The target is small nuclear ribonucleoprotein Sm D2 from Cyperoideae.

Target sequence: MEDDTNTKKEEEEFSTGPLSVLMMSVKNNTQVLINCRNNKKLLGRVRAFDRHCNMVLENVREMWTEVPKTGKGKKKALPVNKDRFISKMFLRGDSVIIVLRNPK

Starting binder sequence: MKIRVYDSEDEDNFKVEIEYEGKIIPIEVLVRDEEAKKELEEYKKEEKDVPLKELFKELIEKLFQ

Structure prediction before any mutation:
């Protein structure tokens, strides 16, 4: 079983590089706010990640805005904020625009 | 609310300080999108009213609610 060696190398690789933001969320159990390409924002904690920025997130509040489909006519549709809770989810790294972490 | 953006060791990371109600709140940033990265680079030069500013405001509101 070689997973133990791979995990150790990832930890060393990510402690000082750009993905250290994700590593610190894992190590310190801190929240991150992630803006995604599908117009959703995720507020949650990183449990695992890889070099491609794929992630497993926990205790996620997924947030987005919808513009309701209007019927016939000229009514302006006002945006509606939506959210839902997801206890655990996988996020593809190619969906990530920006990750914000508060270290406190 | 005053927001300052600084370079970090990697070009895809930024350090941000948000001055809010007399406190300085540090934020660590990983950017994966070139347009978002350009916004951060512009913000380093001077504070601007750009879409990124609203994301920082939302972070503060969500983390402290």
């Amino acid at each position: 079983m070689e997973d133990d060696t791979n995990t150790k190398k990832e930890e060393e690789e990510f402690s000082t590089g750009p993905l250290s933001v994700l590593m610190m969320s894992v190590k310190n159990n801190t929240q991150v706010l992630i803006n995604c390409r599908n117009n959703k924002k995720l507020l949650g904690r990183v449990r695992a990640f890889d070099r491609h920025c794929n992630m497993v997130l926990e205790n996620v509040r997924e947030m987005w805005t919808e513009v309701p489909k209007t019927g016939k006519g000229k009514k302006k549709a006002l945006p509606v904020n939506k959210d839902r809770f997801i206890s655990k989810m996988f996020l593809r790294g190619d969906s990530v625009i920006i990750v914000l972490r508060n270290p406190k | 609310m005053k927001i300052r953006v600084y370079d970090s060791e990697d070009e895809d990371n930024f350090k941000v300080e948000i001055e809010y109600e007399g406190k300085i709140i540090p934020i660590e940033v990983l950017v994966r999108d070139e347009e978002a990265k350009k916004e951060l680079e512009e913000y380093k030069k001077e504070e601007k009213d750009v879409p990124l500013k609203e994301l920082f405001k939302e972070l503060i509101e969500k983390l402290f609610q």

Every structure and binding outcome here is a computed prediction, and nothing was measured.

## Mutant 1

What does p.Pro26Ala + p.Leu30Glu, in the binder's third strand, do to the starting sequence, our first working design?

Prediction: Predicted affinity is much lower, and the mutant cannot be placed reliably. In the working design, binder Pro26 meets target Asn102 and Pro103, while binder Leu30 nestles among target Pro18, Val21, Leu22 and Val99. Putting a charge in that nonpolar patch is probably costly, though the mutations are not tested separately.

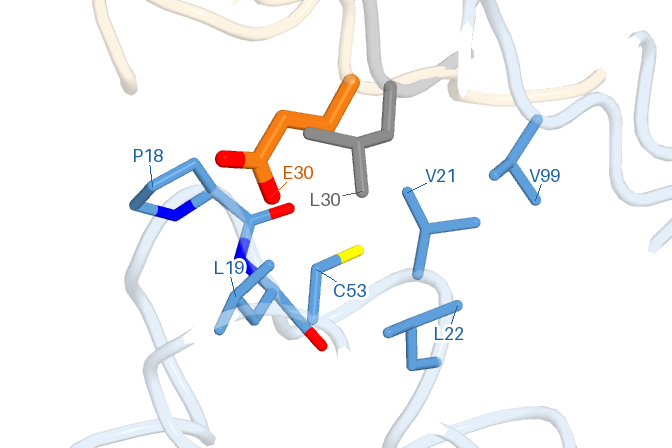
Binder p.Leu30Glu is overlaid on the earlier pose near target Pro18, Val21 and Val99, with the old side chain gray, the new one orange and target residues blue. The close-ups each come from a single predicted structure, whose polar contacts are dashed; only those that persist from model to model count as bonds in the text.

## Mutant 2

How does p.Asp10Tyr + p.Asn13Ala + p.Leu52Arg fare, altering two binder loops and the second strand?

Prediction: It has much lower predicted affinity and no dependable binding position. Binder Asp10 and Asn13 normally touch target Pro18, and Asn13 hydrogen-bonds to its backbone, which an alanine side chain cannot do. Arginine also brings charge to where binder Leu52 grazes target Ile98. Any of these changes could contribute.

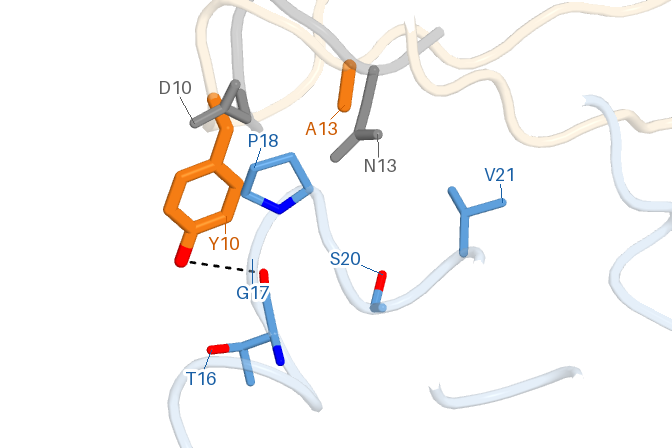
Binder p.Asp10Tyr + p.Asn13Ala is shown with target Thr16, Gly17 and Pro18.

## Mutant 3

What follows from p.Asp10Thr + p.Pro26Ala?

Prediction: Predicted affinity is lower. Binder Thr10 adds target Gly17 to its contact with Pro18, but binder Ala26 loses the backbone hydrogen bond to target Asn102 and only brushes Pro103. The salt bridge from binder Glu28 to target Arg101 also disappears, so a loosened third strand may outweigh the loop's gain.

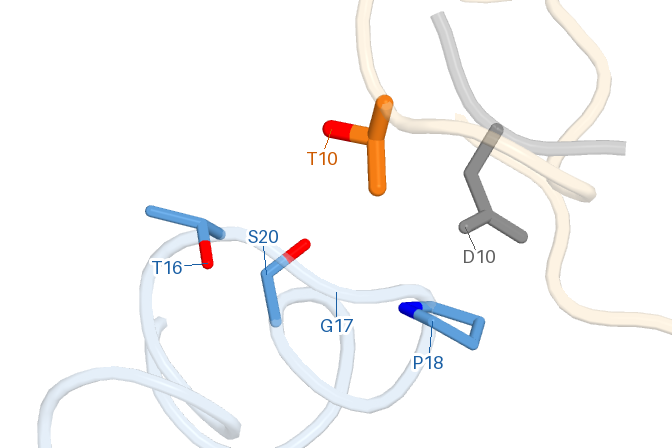
Binder p.Asp10Thr appears beside target Gly17 and Pro18, with the old binder overlaid on the new pose.

## Mutant 4

And p.Asp10Asn + p.Lys62Ala, in a loop and the binder's second helix?

Prediction: Predicted affinity is higher, and this becomes the working design. Binder Asn10, whose amide can donate a hydrogen bond where aspartate cannot, bonds to the backbone of target Thr16 and lies against Gly17 and Pro18. Binder Lys62 touched target Met63 but sat near the like-charged Arg61; alanine removes that likely repulsion and meets target Leu43. Either mutation or both may help.

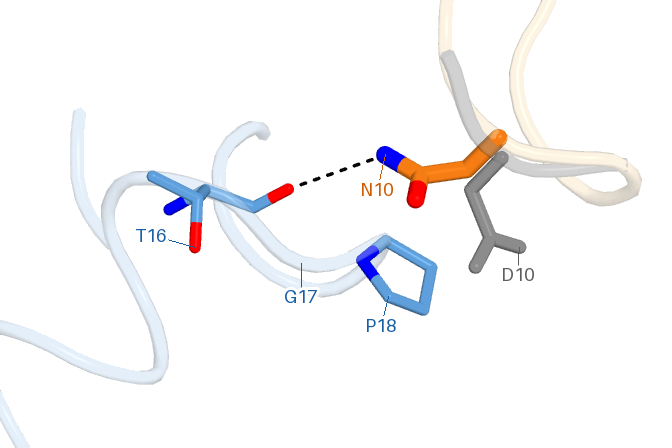
Binder p.Asp10Asn is shown with target Thr16, Gly17 and Pro18.

## Mutant 5

What is the effect of p.Glu28Asp + p.Leu55Tyr, in the third strand and second helix?

Prediction: Predicted affinity is about the same, and the working design stays. Binder Asp28 keeps the backbone pairing with target Arg101 but loses the salt bridge. Binder Tyr55 gives up leucine's contacts with target Leu33, Asn35 and Lys41, resting instead on Ile98 and Leu100. Its ring may be an adequate substitute on this nonpolar surface.

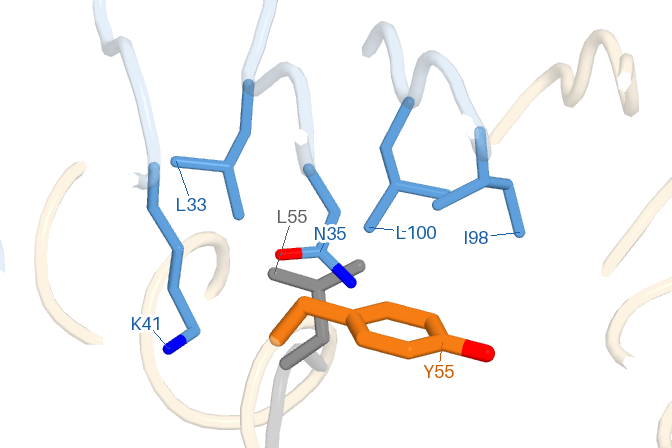
Binder p.Leu55Tyr is shown with target Leu33, Asn35, Lys41, Ile98 and Leu100.

## Mutant 6

Where does p.Ile25Asn + p.Glu28Lys + p.Ala36Tyr lead, changing the third strand and first helix?

Prediction: To much lower predicted affinity, with no trustworthy pose. Lysine at binder position 28 would replace attraction to target Arg101 with repulsion. Binder Ile25 and Ala36 only skim target Asn102 and Ile97, respectively, but a new polar group or a bulky ring could also disturb the fit.

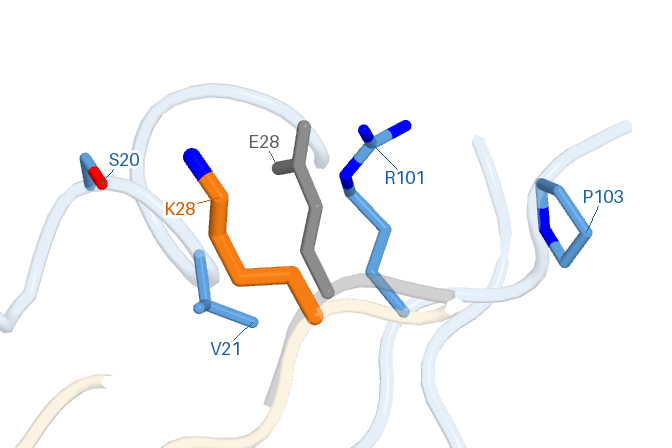
Binder p.Glu28Lys is shown with target Val21, Arg101 and Pro103.

## Mutant 7

How about p.Asn13Pro + p.Val29Ile + p.Leu63Phe, spread over two strands and the second helix?

Prediction: Predicted affinity is much lower. Binder Pro13, lacking a donor group, loses the hydrogen bond to target Pro18, and binder Asn10 comes away from target Thr16, Gly17 and Pro18. Binder Ile29 keeps target Ile98 but loses Leu100. Binder Phe63 reaches beyond target Asn102 to Leu43 and Pro103, apparently too little to compensate.

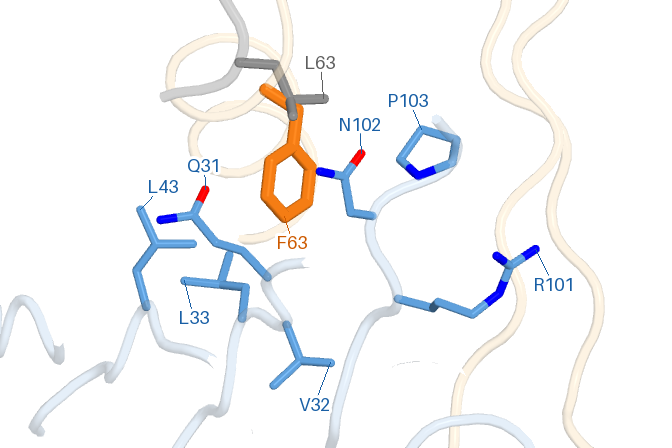
Binder p.Leu63Phe is shown with target Leu43, Asn102 and Pro103.

## Mutant 8

What happens with p.Leu40Val + p.Leu55Lys, one in each binder helix?

Prediction: The pair gives much lower predicted affinity. Binder Val40, like the leucine before it, only grazes target Ile98. Binder Lys55 makes no lasting contact where leucine covered target Leu33, Asn35, Lys41 and Leu100, and binder Pro26 and Ile27 let go of target Asn102. Positive charge probably suits neither the leucines nor the lysine on this target surface.

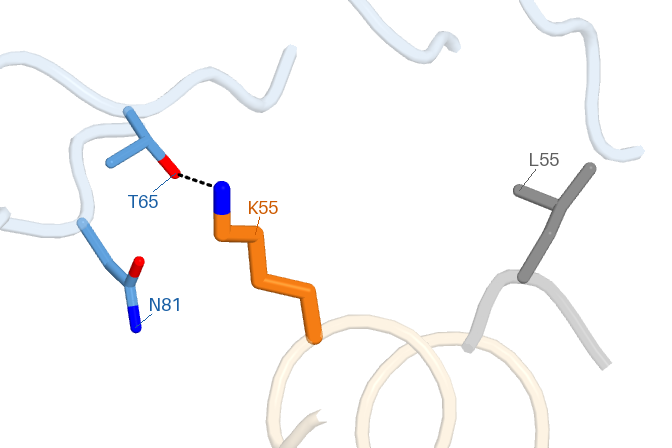
Binder p.Leu55Lys is drawn with target Thr65 and Asn81, with the old binder overlaid on the new pose.

## Mutant 9

What comes of p.Ile25Thr + p.Arg32Trp, in the third strand and the loop after it?

Prediction: Predicted affinity ends up much lower. Binder Thr25 remains at the fringe of target Asn102, while binder Pro26 loses its hydrogen bond to that residue. Binder Trp32 keeps target Cys53, Val96 and the Ile97 backbone pairing, and adds Leu19, but lacks arginine's hydrogen bond to the His52 backbone. Extra nonpolar contact may not repay the lost bonds.

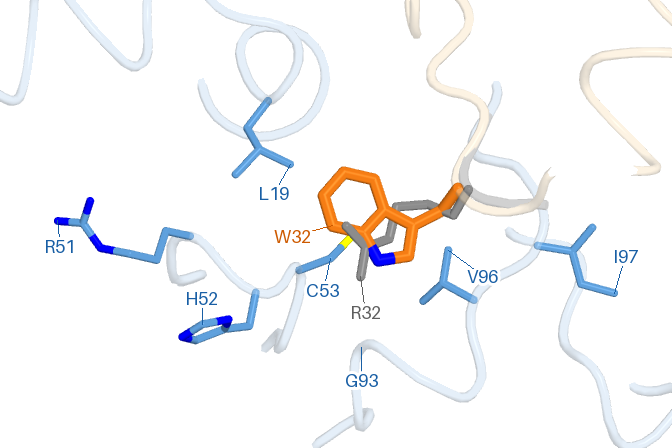
Binder p.Arg32Trp is shown with target Leu19, His52, Cys53, Val96 and Ile97.

## Mutant 10

How do the loop mutations p.Asn10Gln + p.Leu52Tyr compare?

Prediction: They leave predicted affinity much lower. The longer binder Gln10 shifts its hydrogen bond from the backbone of target Thr16 to Gly17 and leaves Pro18. Binder Tyr52 touches target Ile98 as leucine did, while binder Pro26 loses target Asn102 and Pro103. Greater bulk may displace the binder, but these contacts do not clearly explain so large a drop.

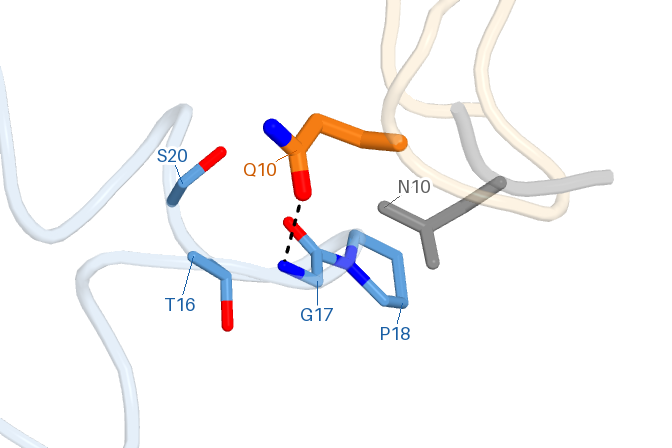
Binder p.Asn10Gln is shown with target Thr16, Gly17 and Pro18.

## Mutant 11

What does the third-strand combination p.Ile27Met + p.Leu30Gln + p.Val31Glu do?

Prediction: Predicted affinity is much lower, and the binder's placement is uncertain. In the working design, binder Ile27 touches target Leu100 and Asn102, and binder Val31 brushes target Ile97 and Ile98. Binder Leu30 fills the patch around target Val21 and Val99. Glutamine and glutamate probably pay to shed water against these nonpolar residues.

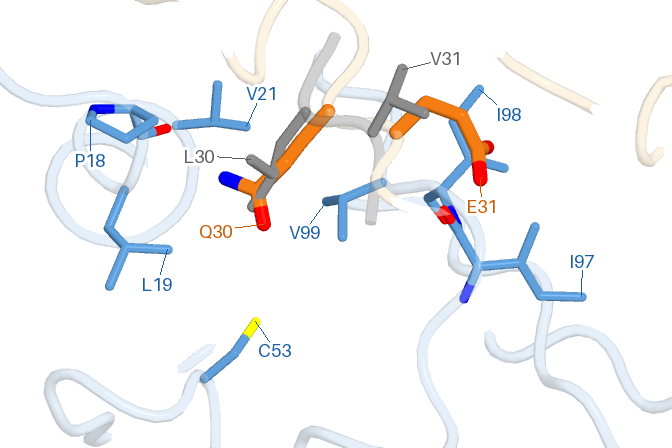
Binder p.Leu30Gln + p.Val31Glu is overlaid on the earlier pose near target Val21, Ile97, Ile98 and Val99.

## Mutant 12

What about p.Ile27Ala + p.Glu28Asn + p.Ala36Pro?

Prediction: This mutant's predicted affinity is lower. Binder Ala27 keeps target Leu100 but loses Asn102. Neutral binder Asn28 preserves the backbone pairing with target Arg101, without the salt bridge or the Pro103 contact. Binder Pro36 meets target Ile98, and new hydrogen bonds form to target Ser20 and Gly93, but these gains seem not to offset the strand's losses.

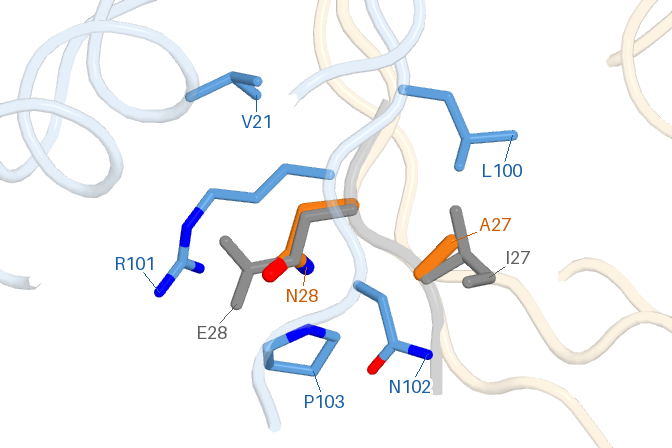
Binder p.Glu28Asn + p.Ile27Ala is shown with target Leu100, Arg101, Asn102 and Pro103.

## Mutant 13

How does the binder respond to p.Asn13His + p.Pro26Gly + p.Leu30Phe?

Prediction: With much lower predicted affinity. Binder His13 retains the hydrogen bond to target Pro18. Binder Phe30 stays in the nonpolar patch, trading target Leu22 for Cys53, while binder Gly26 loses its bond to target Asn102. A more flexible strand or an ill-fitting ring could be responsible, though most contacts survive.

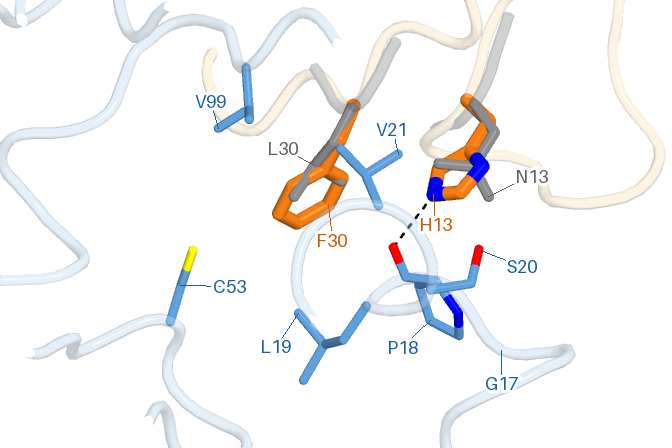
Binder p.Leu30Phe + p.Asn13His is shown with target Pro18, Val21, Cys53 and Val99.

## Mutant 14

What results from p.Ile27Tyr + p.Arg32Leu + p.Asp33Arg?

Prediction: Lower predicted affinity. Binder Tyr27 keeps isoleucine's partners, target Leu100 and Asn102, but binder Leu32 cannot make arginine's hydrogen bond to target His52. Binder Asp33 paired with the backbone of target Ile97 and formed a salt bridge with Arg37. Arginine loses both and puts like charges together, which a new bond to the target Asp94 backbone probably cannot offset.

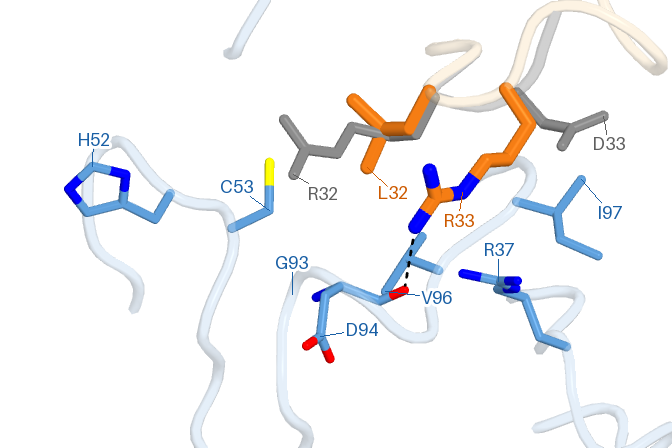
Binder p.Arg32Leu + p.Asp33Arg is shown with target Arg37, His52, Asp94 and Ile97.

## Mutant 15

How does p.Glu28Asp + p.Lys48Arg + p.Leu52Ala fare, changing the third strand and a loop?

Prediction: Predicted affinity is higher, making this the working design. Binder Asp28 keeps both the backbone pairing and, unlike in mutant 5, the salt bridge with target Arg101. Binder position 48 has no lasting contact before or after, and Ala52 withdraws from target Ile98.

Binder Pro26 loses its target contacts, but binder Leu59 gains target Asn35 and Lys41, and binder Ala62 gains target Leu33. The smaller residue 52 may let the second helix settle closer, though no mutation is isolated.

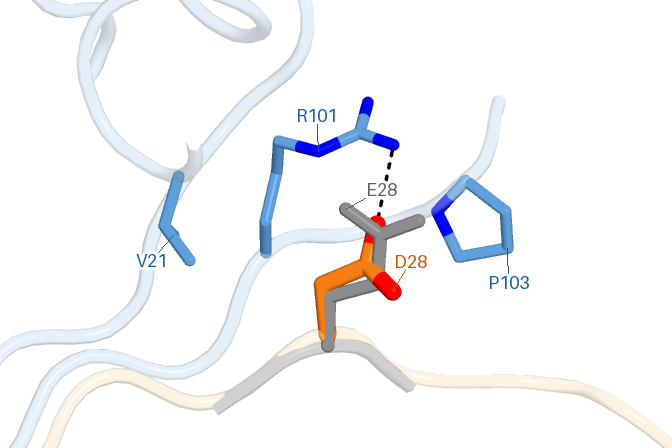
Binder p.Glu28Asp is shown with target Val21, Arg101 and Pro103.

## Mutant 16

What does p.Ala36Leu + p.Glu58Gly + p.Leu59Glu do in the binder's helices?

Prediction: Predicted affinity is much lower, and no reliable complex emerges. Binder Ala36 and Glu58 only skim target Ile97 and Lys41, respectively, whereas binder Leu59 lies across target Leu33, Asn35, Lys41 and Leu100. Glutamate would put charge against those leucines, glycine may weaken the helix, and Leu36 may crowd the interface.

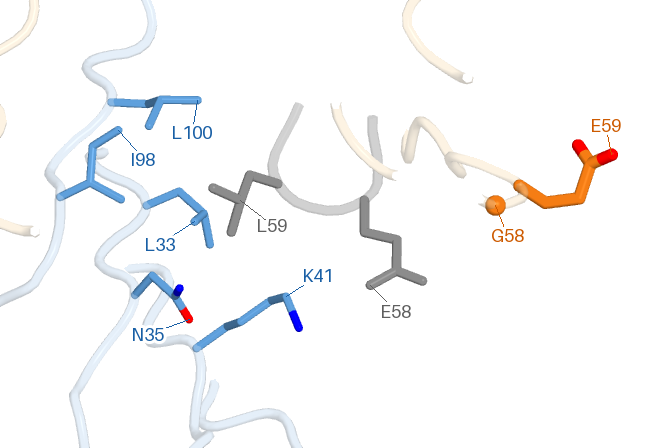
Binder p.Leu59Glu + p.Glu58Gly is overlaid on the earlier pose near target Leu33, Lys41 and Leu100.

## The resulting design

The best design is mutant 15, carrying p.Asp10Asn + p.Glu28Asp + p.Lys48Arg + p.Leu52Ala + p.Lys62Ala. Its predicted affinity is much higher than the start's, and its interface is modelled with confidence.

Final binder sequence: MKIRVYDSENEDNFKVEIEYEGKIIPIDVLVRDEEAKKELEEYKKEERDVPAKELFKELIEALFQ

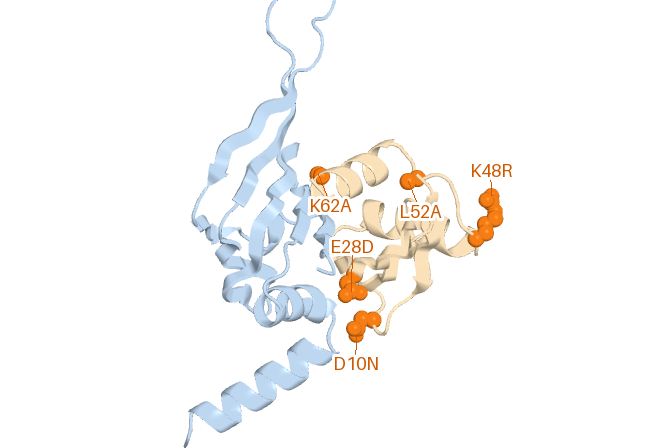
The whole final complex shows the target in pale blue, the binder in pale orange and side chains that differ from the start as orange spheres.

## What does this target want from a binder?

Because mutations come in groups, single-position preferences are inferences. The predictions favor a strand and following loop that pair, through binder positions 28, 30, 32 and 33, with the backbone of target Arg101, Val99 and Ile97. Nonpolar side chains suit binder positions 27, 29, 30 and 31, especially leucine at 30. Acids at binder 28 and 33 complement target Arg101 and Arg37, while binder Arg32 bonds to the target His52 backbone.

Asparagines at binder 10 and 13 are favored for reaching the backbone of target Thr16 and Pro18. In the second helix, leucines at binder 59 and 63 cover target Leu33 and Leu100. Alanine suits binder 52 and 62, and leucine or tyrosine is tolerated at 55.

The predictions argue against polar or charged side chains at binder 30, 31 and 59, and against positive charge at 28, 33, 55 and 62, near the target's arginines and Lys41. Added bulk is no dependable gain either: mutants with aromatic rings at binder 30, 32 or 63 reach new target residues yet have much lower predicted affinity.